# Mutations at the interface between a nanobody and a four-helix bundle

The starting design is a 120-residue nanobody modelled against a four-helix bundle protein from Bacteroidota, using its framework as well as its three CDR loops. Every structure here is computed, and every effect on binding reflects a prediction model's assessment of the interface, not a measurement. Numbering is sequential along each chain.

Target: MATIQSFEDLKVWQKSRILCNEIFDLITTGKFSKDFALVDQINKSSGSVMDNIAEGFGRMGNKEFINFLTYTYGSALECKSQLYRALDRKYMSKEKSEELFDLIEEIKKMTNALISYLGHSDLKGQKFKVRDNKKG

Starting nanobody: QVQLQESGGGLVQAGGSLRLSCAASGSSVSDYTMDWDRQAPGKQRELVATIFRSGSTLYADSVKGRFTISRDNAKNTVYLQMNSLKPEDTAVYYCNAGGGSFLPRRPPYWGQGTQVTVSS

Predicted starting complex, target first:
Amino acid sequence: MATIQSFEDLKVWQKSRILCNEIFDLITTGKFSKDFALVDQINKSSGSVMDNIAEGFGRMGNKEFINFLTYTYGSALECKSQLYRALDRKYMSKEKSEELFDLIEEIKKMTNALISYLGHSDLKGQKFKVRDNKKG
Amino acid sequence: QVQLQESGGGLVQAGGSLRLSCAASGSSVSDYTMDWDRQAPGKQRELVATIFRSGSTLYADSVKGRFTISRDNAKNTVYLQMNSLKPEDTAVYYCNAGGGSFLPRRPPYWGQGTQVTVSS
Repeated sequence: MATIQSFEDLKVWQKSRILCNEIFDLITTGKFSKDFALVDQINKSSGSVMDNIAEGFGRMGNKEFINFLTYTYGSALECKSQLYRALDRKYMSKEKSEELFDLIEEIKKMTNALISYLGHSDLKGQKFKVRDNKKG
Repeated sequence: QVQLQESGGGLVQAGGSLRLSCAASGSSVSDYTMDWDRQAPGKQRELVATIFRSGSTLYADSVKGRFTISRDNAKNTVYLQMNSLKPEDTAVYYCNAGGGSFLPRRPPYWGQGTQVTVSS
């Protein structure tokens, strides 16, 4: 297996990119596109899933990466909640909703697995000094 | 332990079709999210298609509308039906099991790969 050289190599980022593309297709067509408030909210939350992975990867330390991955996890939950609203408003089929819910659950599992991996590596590896230690 | 074996690759003319198979043993394919990935020479490995435990499917934009992932639980096999093939689909195709299995703590659950070559 090749080593992880960039954030594009991460499966969790690749699946988050698919999520963003699926959300874009939903929010740019039909009745969904006219619900400006929900469109704005879900575009931001889905983008945050993807972008926090990339930003966290670019940081020097595992601790900082973990912190950004917790934001990815939270944004995935927010996106899911917004998709429930879209489903209730009939903006997408039940089949499409099941596809997106499955994708979000996979992203959450991958995010947790990566957090766990980084936490184990931090115990065995070096710590990086760029830390946000609010509680420490 | 799940073991995966890809097959069905080969040489095909542009516009043609192929069906890849990923036969599993040791565990049921229905217990896993199953992915097809591909890697062309000198390029990064990319996600092509996913089938979730529920049976839901999603695709990369580059193959949407041309490729179909499916699962036959009775045969314990995942398929990738590839239609309207293009030279840029030329790659080694890999099947893998389990969501987020990039962790070095787990054995790799990836298959050996099968070569697809699309000639113009």

Binder D35 (CDR1) forms salt bridges with target K11 and K15, and framework D37 also pairs with K11. In CDR2, F52 and L58 lie against a surface that mixes the target's hydrophobic I18 and L103 with acidic residues, while S54 and S56 hydrogen-bond to target D102. In CDR3, F102 rests on target A113 and L114. Each step makes one mutation in the parent, the best design so far.

## CDR3 and the region around the target lysines

The first step, S101W in CDR3, is predicted to be neutral. The serine has no consistent contact, and the tryptophan only grazes target K11 and M110, apparently burying little of its ring. Binder R45 gains a backbone hydrogen bond to target Q14, but the parent is kept.

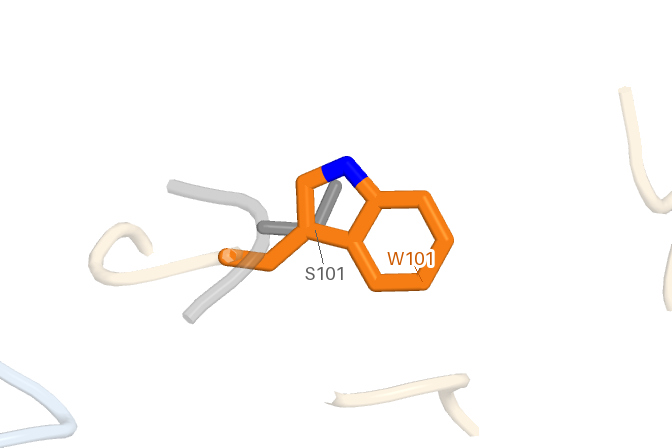
S101W, with the old side chain gray and the new one orange; target residues, blue in these close-ups, are too distant to be drawn here. Each close-up shows one of several predicted models, with close polar atoms joined by dashes; a bond that most other predictions lack is treated as absent in the text.

D35Y, in CDR1, is predicted to be strongly deleterious. The aspartate pairs with target K11 and K15, whereas the tyrosine variant cannot be placed reliably on the target. A neutral ring cannot form those salt bridges, which probably help anchor the complex.

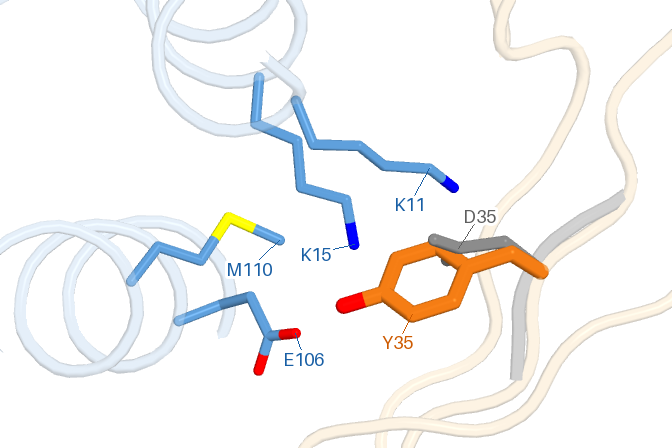
D35Y overlaid on the parent's pose, with target K11, K15, E106 and M110.

G100E, in CDR3, is predicted to be strongly beneficial and becomes the parent. The glycine brushes target E106, M110 and A113, and the glutamate brushes K109, M110 and A113. Such light contacts do not explain the gain, although replacing a flexible glycine may steady the loop, and an acid may suit the nearby lysine.

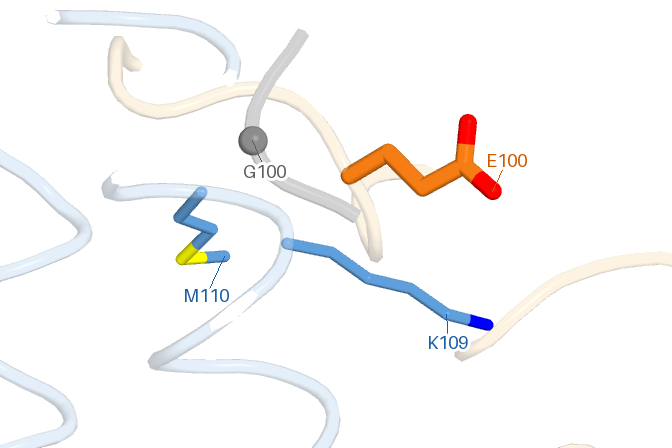
G100E with target K109 and M110.

S101M scores below this new parent. Serine and methionine both just reach target K11 and M110, so the longer, nonpolar side chain adds no real packing. Framework D61 also loses its contact with target N21.

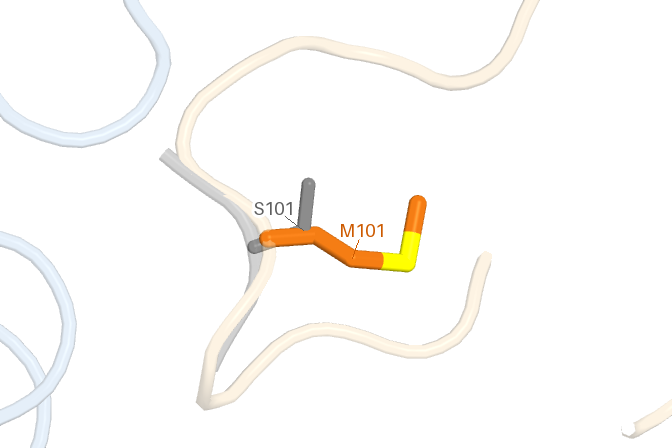
S101M, with no target residue near enough to draw.

Further along CDR3, L103Q is predicted to be deleterious. The leucine lightly touches target L10 and K11, while the glutamine makes no lasting contact. A polar amide may be less inclined to settle against the target.

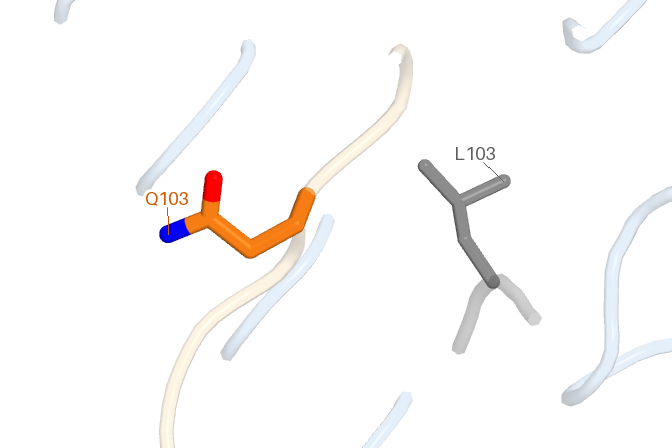
L103Q, with the parent overlaid on the new pose and no target residue in range.

## CDR2 and the acidic face

L58R scores far below the parent. The leucine packs against target I18, E22, E99 and L103. The arginine forms salt bridges with E22 and E99, but gives up that packing and approaches the like-charged target K96.

The pose shifts, bringing new contacts that include a salt bridge from binder R53 to target D102, while binder F52 leaves target L103 and E106. Despite the surrounding acids, this site appears to need a hydrophobic side chain.

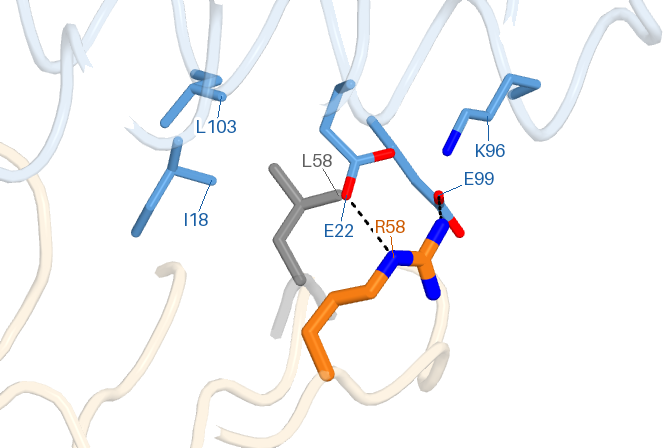
L58R with target I18, E22, K96, E99 and L103.

## The middle of CDR3

S101K is predicted to be strongly deleterious. The serine sits at the edge of target K11 and M110, and with lysine the model finds no dependable binding mode. Repulsion from K11 is a possible cause.

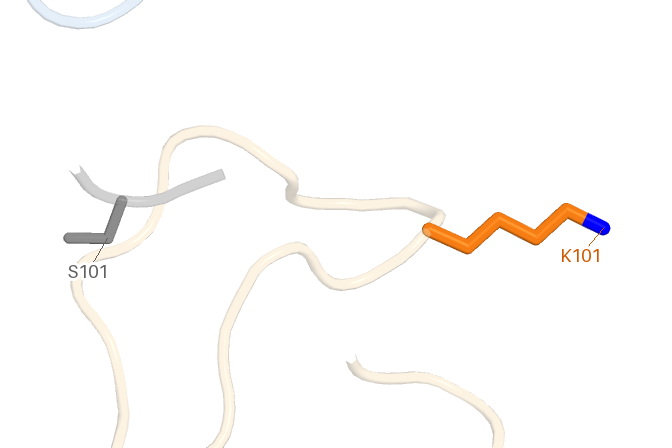
S101K overlaid on the parent's pose, with no target residue in range.

F102G scores below the parent. The phenylalanine packs against target L10, V12, A113, L114 and Y117, and its backbone hydrogen-bonds to the backbone of K11 and V12. Glycine retains only a glancing contact with target M110, so the ring probably both covers this hydrophobic patch and holds the loop in place.

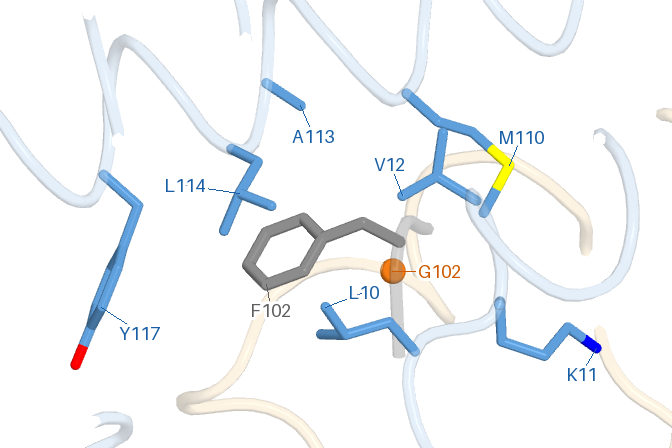
F102G with target L10, K11, V12, M110, A113, L114 and Y117.

S101R falls far below the parent. As with lysine, replacing the lightly contacting serine leaves no trustworthy pose, consistent with a long, positive side chain being unwelcome near target K11.

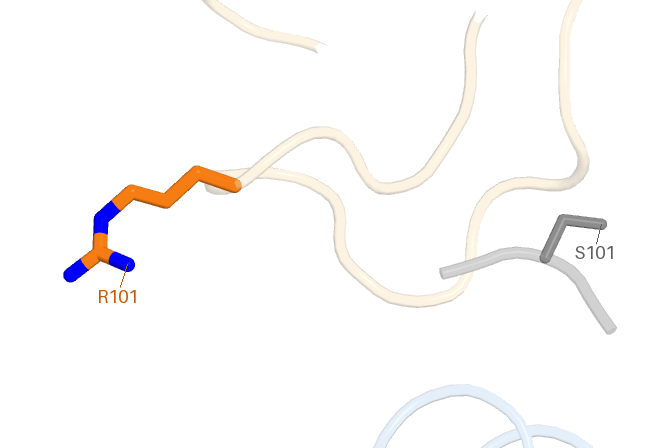
S101R overlaid on the parent's pose, with no target residue close enough to show.

## Charged patches opposite CDR1, CDR2 and the base of CDR3

D35T is predicted to be strongly deleterious. It removes a like charge from the vicinity of target E106, but also the acid that pairs with K11 and K15, and the model no longer settles on a pose. Since small threonine fares like bulky tyrosine, the missing charge is the likeliest explanation.

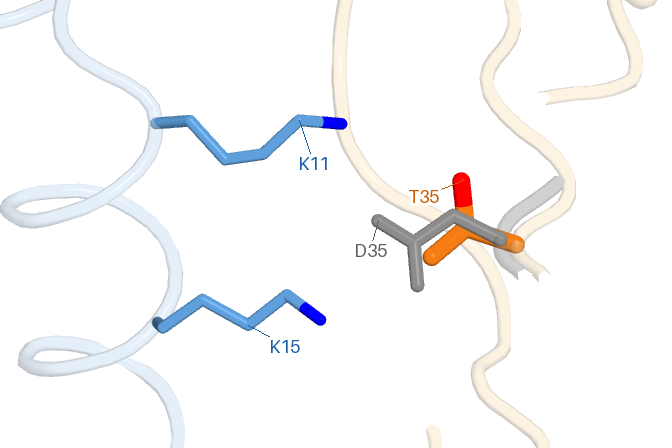
D35T overlaid on the parent's pose, with target K11 and K15.

S56R, in CDR2, scores far below the parent. The serine packs against target E99 and hydrogen-bonds to D102; the arginine packs against E98 and E99 and forms salt bridges with E98 and D102. Although some contacts appear elsewhere, binder L58, D61 and K64 lose theirs with target E22, N21 and D25, respectively. Accommodating the long side chain may loosen that edge of the interface.

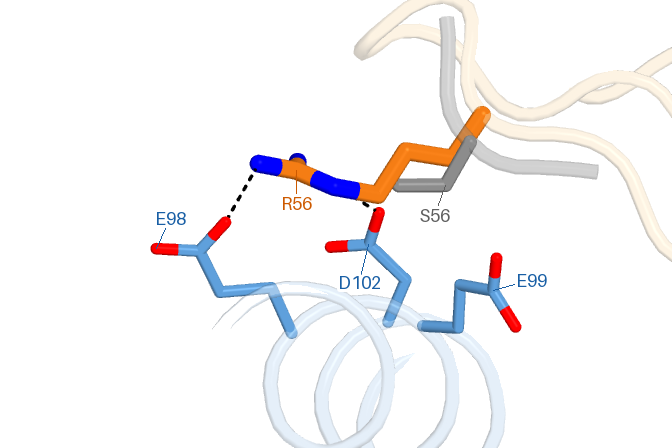
S56R with target E98, E99 and D102.

At the base of CDR3, N96D is predicted to be deleterious. A faint contact with target K11 becomes a salt bridge, and binder R106 gains packing against target A2. These gains do not account for the result, but K11 already has acidic partners, and another may crowd negative charge together.

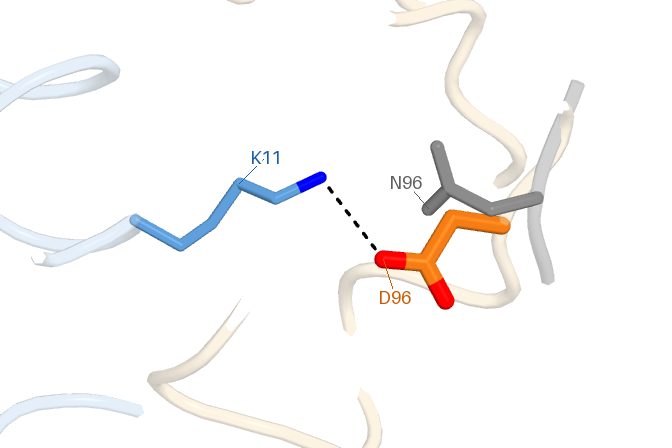
N96D with target K11.

## The C-terminal part of CDR3

R106L scores below the parent. Neither arginine nor leucine holds a contact with the target, and binder G99 gains a backbone hydrogen bond to target E106. The contacts leave the decline unexplained.

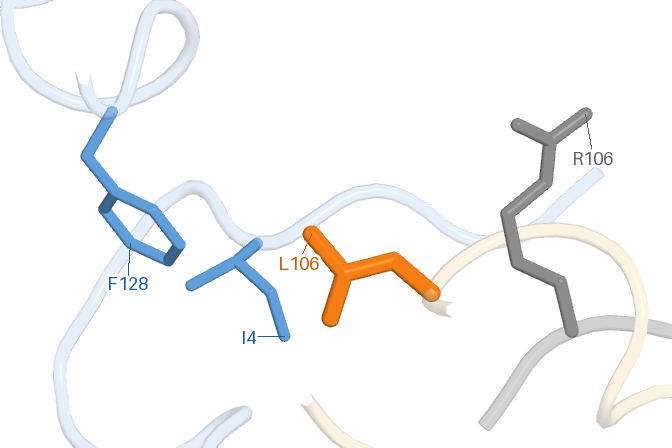
R106L, with the parent overlaid on the new pose, alongside target I4 and F128.

R106N is predicted to be beneficial and is carried forward with G100E. Like the arginine, the asparagine has no stable target contact. Elsewhere, binder L47 gains a backbone hydrogen bond to target Q14, and binder R53 no longer lies near the like-charged target K109. Leucine also removes the charge at position 106, so the benefit may instead come from how a short, polar residue shapes the loop.

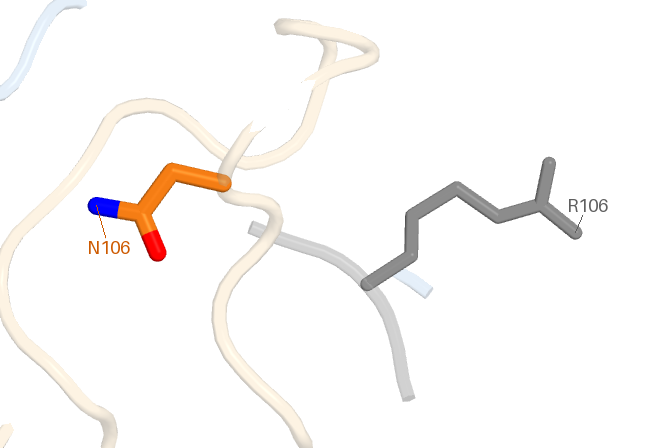
R106N, with the parent overlaid on the new pose and no target residue in range.

L103F scores far below the updated parent, in which the leucine packs against target A113 and Y117. The phenylalanine contacts L114 and Y117 instead. Binder R45 and L47 lose their backbone hydrogen bonds to target Q14, and binder E100 leaves target L10. Together with the glutamine result, this suggests that the position needs leucine's shape as well as its hydrophobicity.

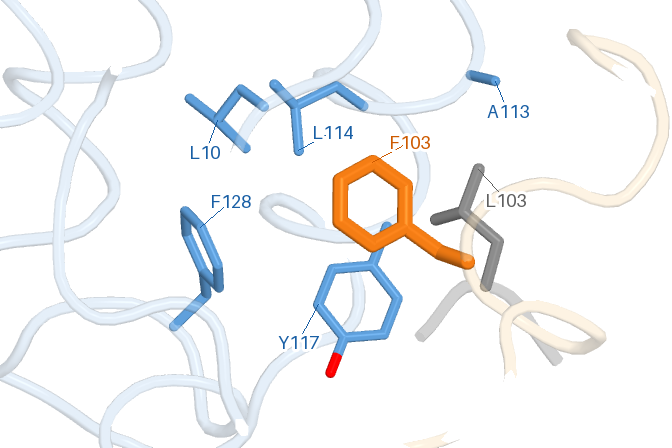
L103F with target L10, A113, L114, Y117 and F128.

## CDR3 and CDR2 contacts across the bundle

S101A is predicted to be strongly deleterious. In this parent the serine grazes target A2, whereas the alanine grazes K11. Binder E100 loses its packing on target L10 and its hydrogen bond to the K11 backbone, and binder L47 loses its bond to target Q14, although binder G99 gains one to target E106. The serine may support the loop conformation that E100 adopts, which would fit the only tolerated replacement, tryptophan, having been tested before G100E.

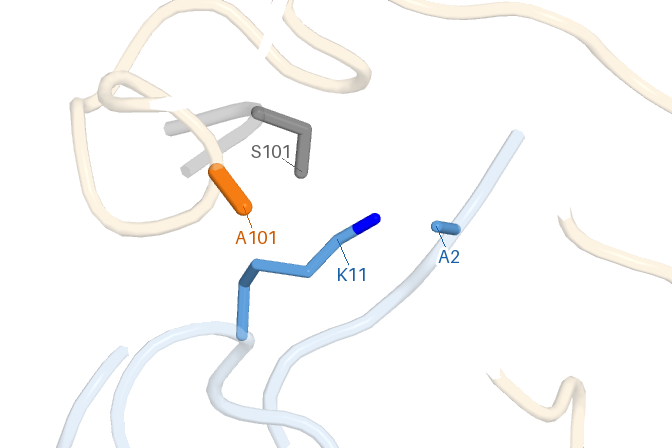
S101A with target A2 and K11.

F52R, in CDR2, scores far below the parent. The phenylalanine lies across target D102, L103 and E106, and the arginine variant yields no reliable complex. Although the acids offer complementary charge, a flat ring probably covers the leucine between them better.

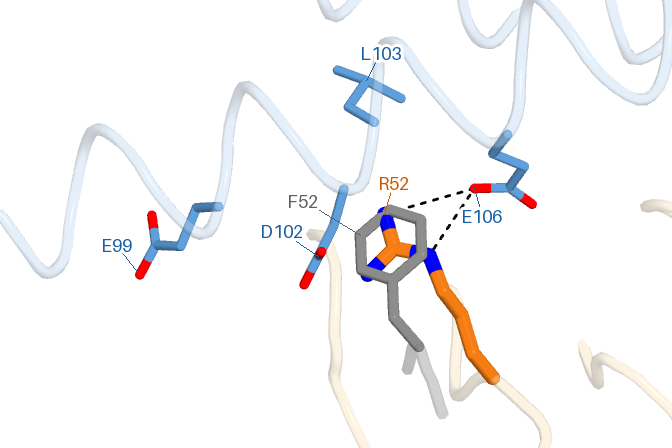
F52R overlaid on the parent's pose, with target E99, D102, L103 and E106.

P104R, in CDR3, is predicted to be strongly deleterious. The proline packs against target Y117, while the arginine finds no steady partner. Binder Q44 gains contact with target E8, but binder E100 loses its packing on target M110. Proline likely supplies both a nonpolar surface and a rigid backbone.

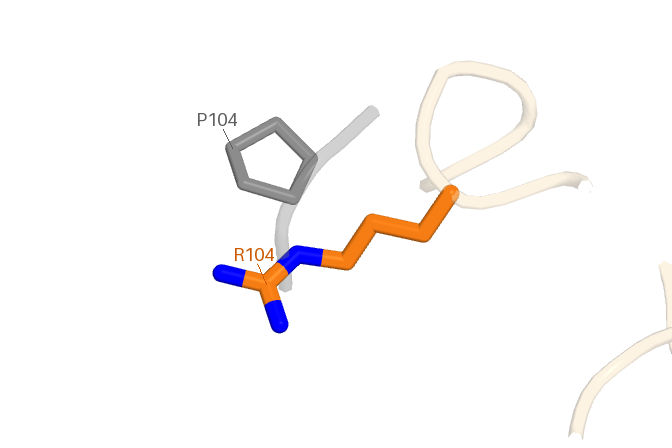
P104R, with the parent overlaid on the new pose and no target residue near enough to draw.

## The resulting design and the target's preferences

The best design carries G100E and R106N. It scores far above the starting nanobody, and its interface is predicted with confidence.

Final nanobody: QVQLQESGGGLVQAGGSLRLSCAASGSSVSDYTMDWDRQAPGKQRELVATIFRSGSTLYADSVKGRFTISRDNAKNTVYLQMNSLKPEDTAVYYCNAGGESFLPRNPPYWGQGTQVTVSS

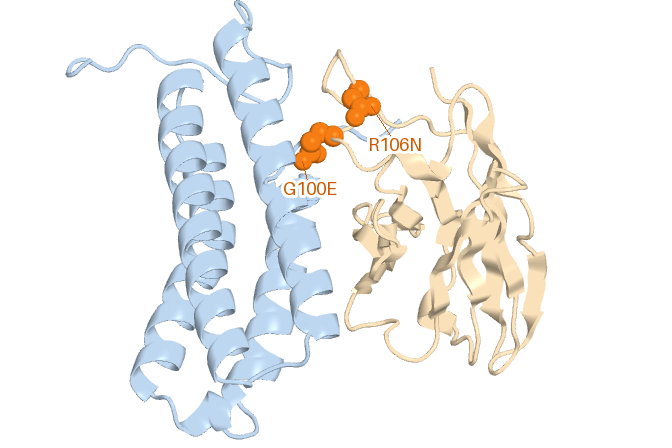
The final complex, with the target pale blue, the binder pale orange and the side chains that differ from the start as orange spheres.

The predictions favor an acid at binder position 35, facing target K11 and K15 alongside binder D37. On the acidic face, they favor hydrophobic F52 and L58 over target L103 and I18, with a small hydrogen-bonding serine at binder position 56.

In CDR3, they favor glutamate at 100, which in the final model packs against target L10, K11 and M110 and hydrogen-bonds to the backbone of K11 and V12. Binder F102, L103 and P104 provide nonpolar cover around target A113, L114 and Y117. Serine at 101 and asparagine at 106 are preferred despite making little or no contact, possibly because they shape the loop.

The predictions disfavor neutralizing binder D35, adding an acid at 96, placing positive charge at 101 or 104, stripping the ring from 102, and making 103 polar or aromatic. They also disfavor arginine at binder positions 52, 56 and 58, where the existing fit appears to be worth more than added charge complementarity.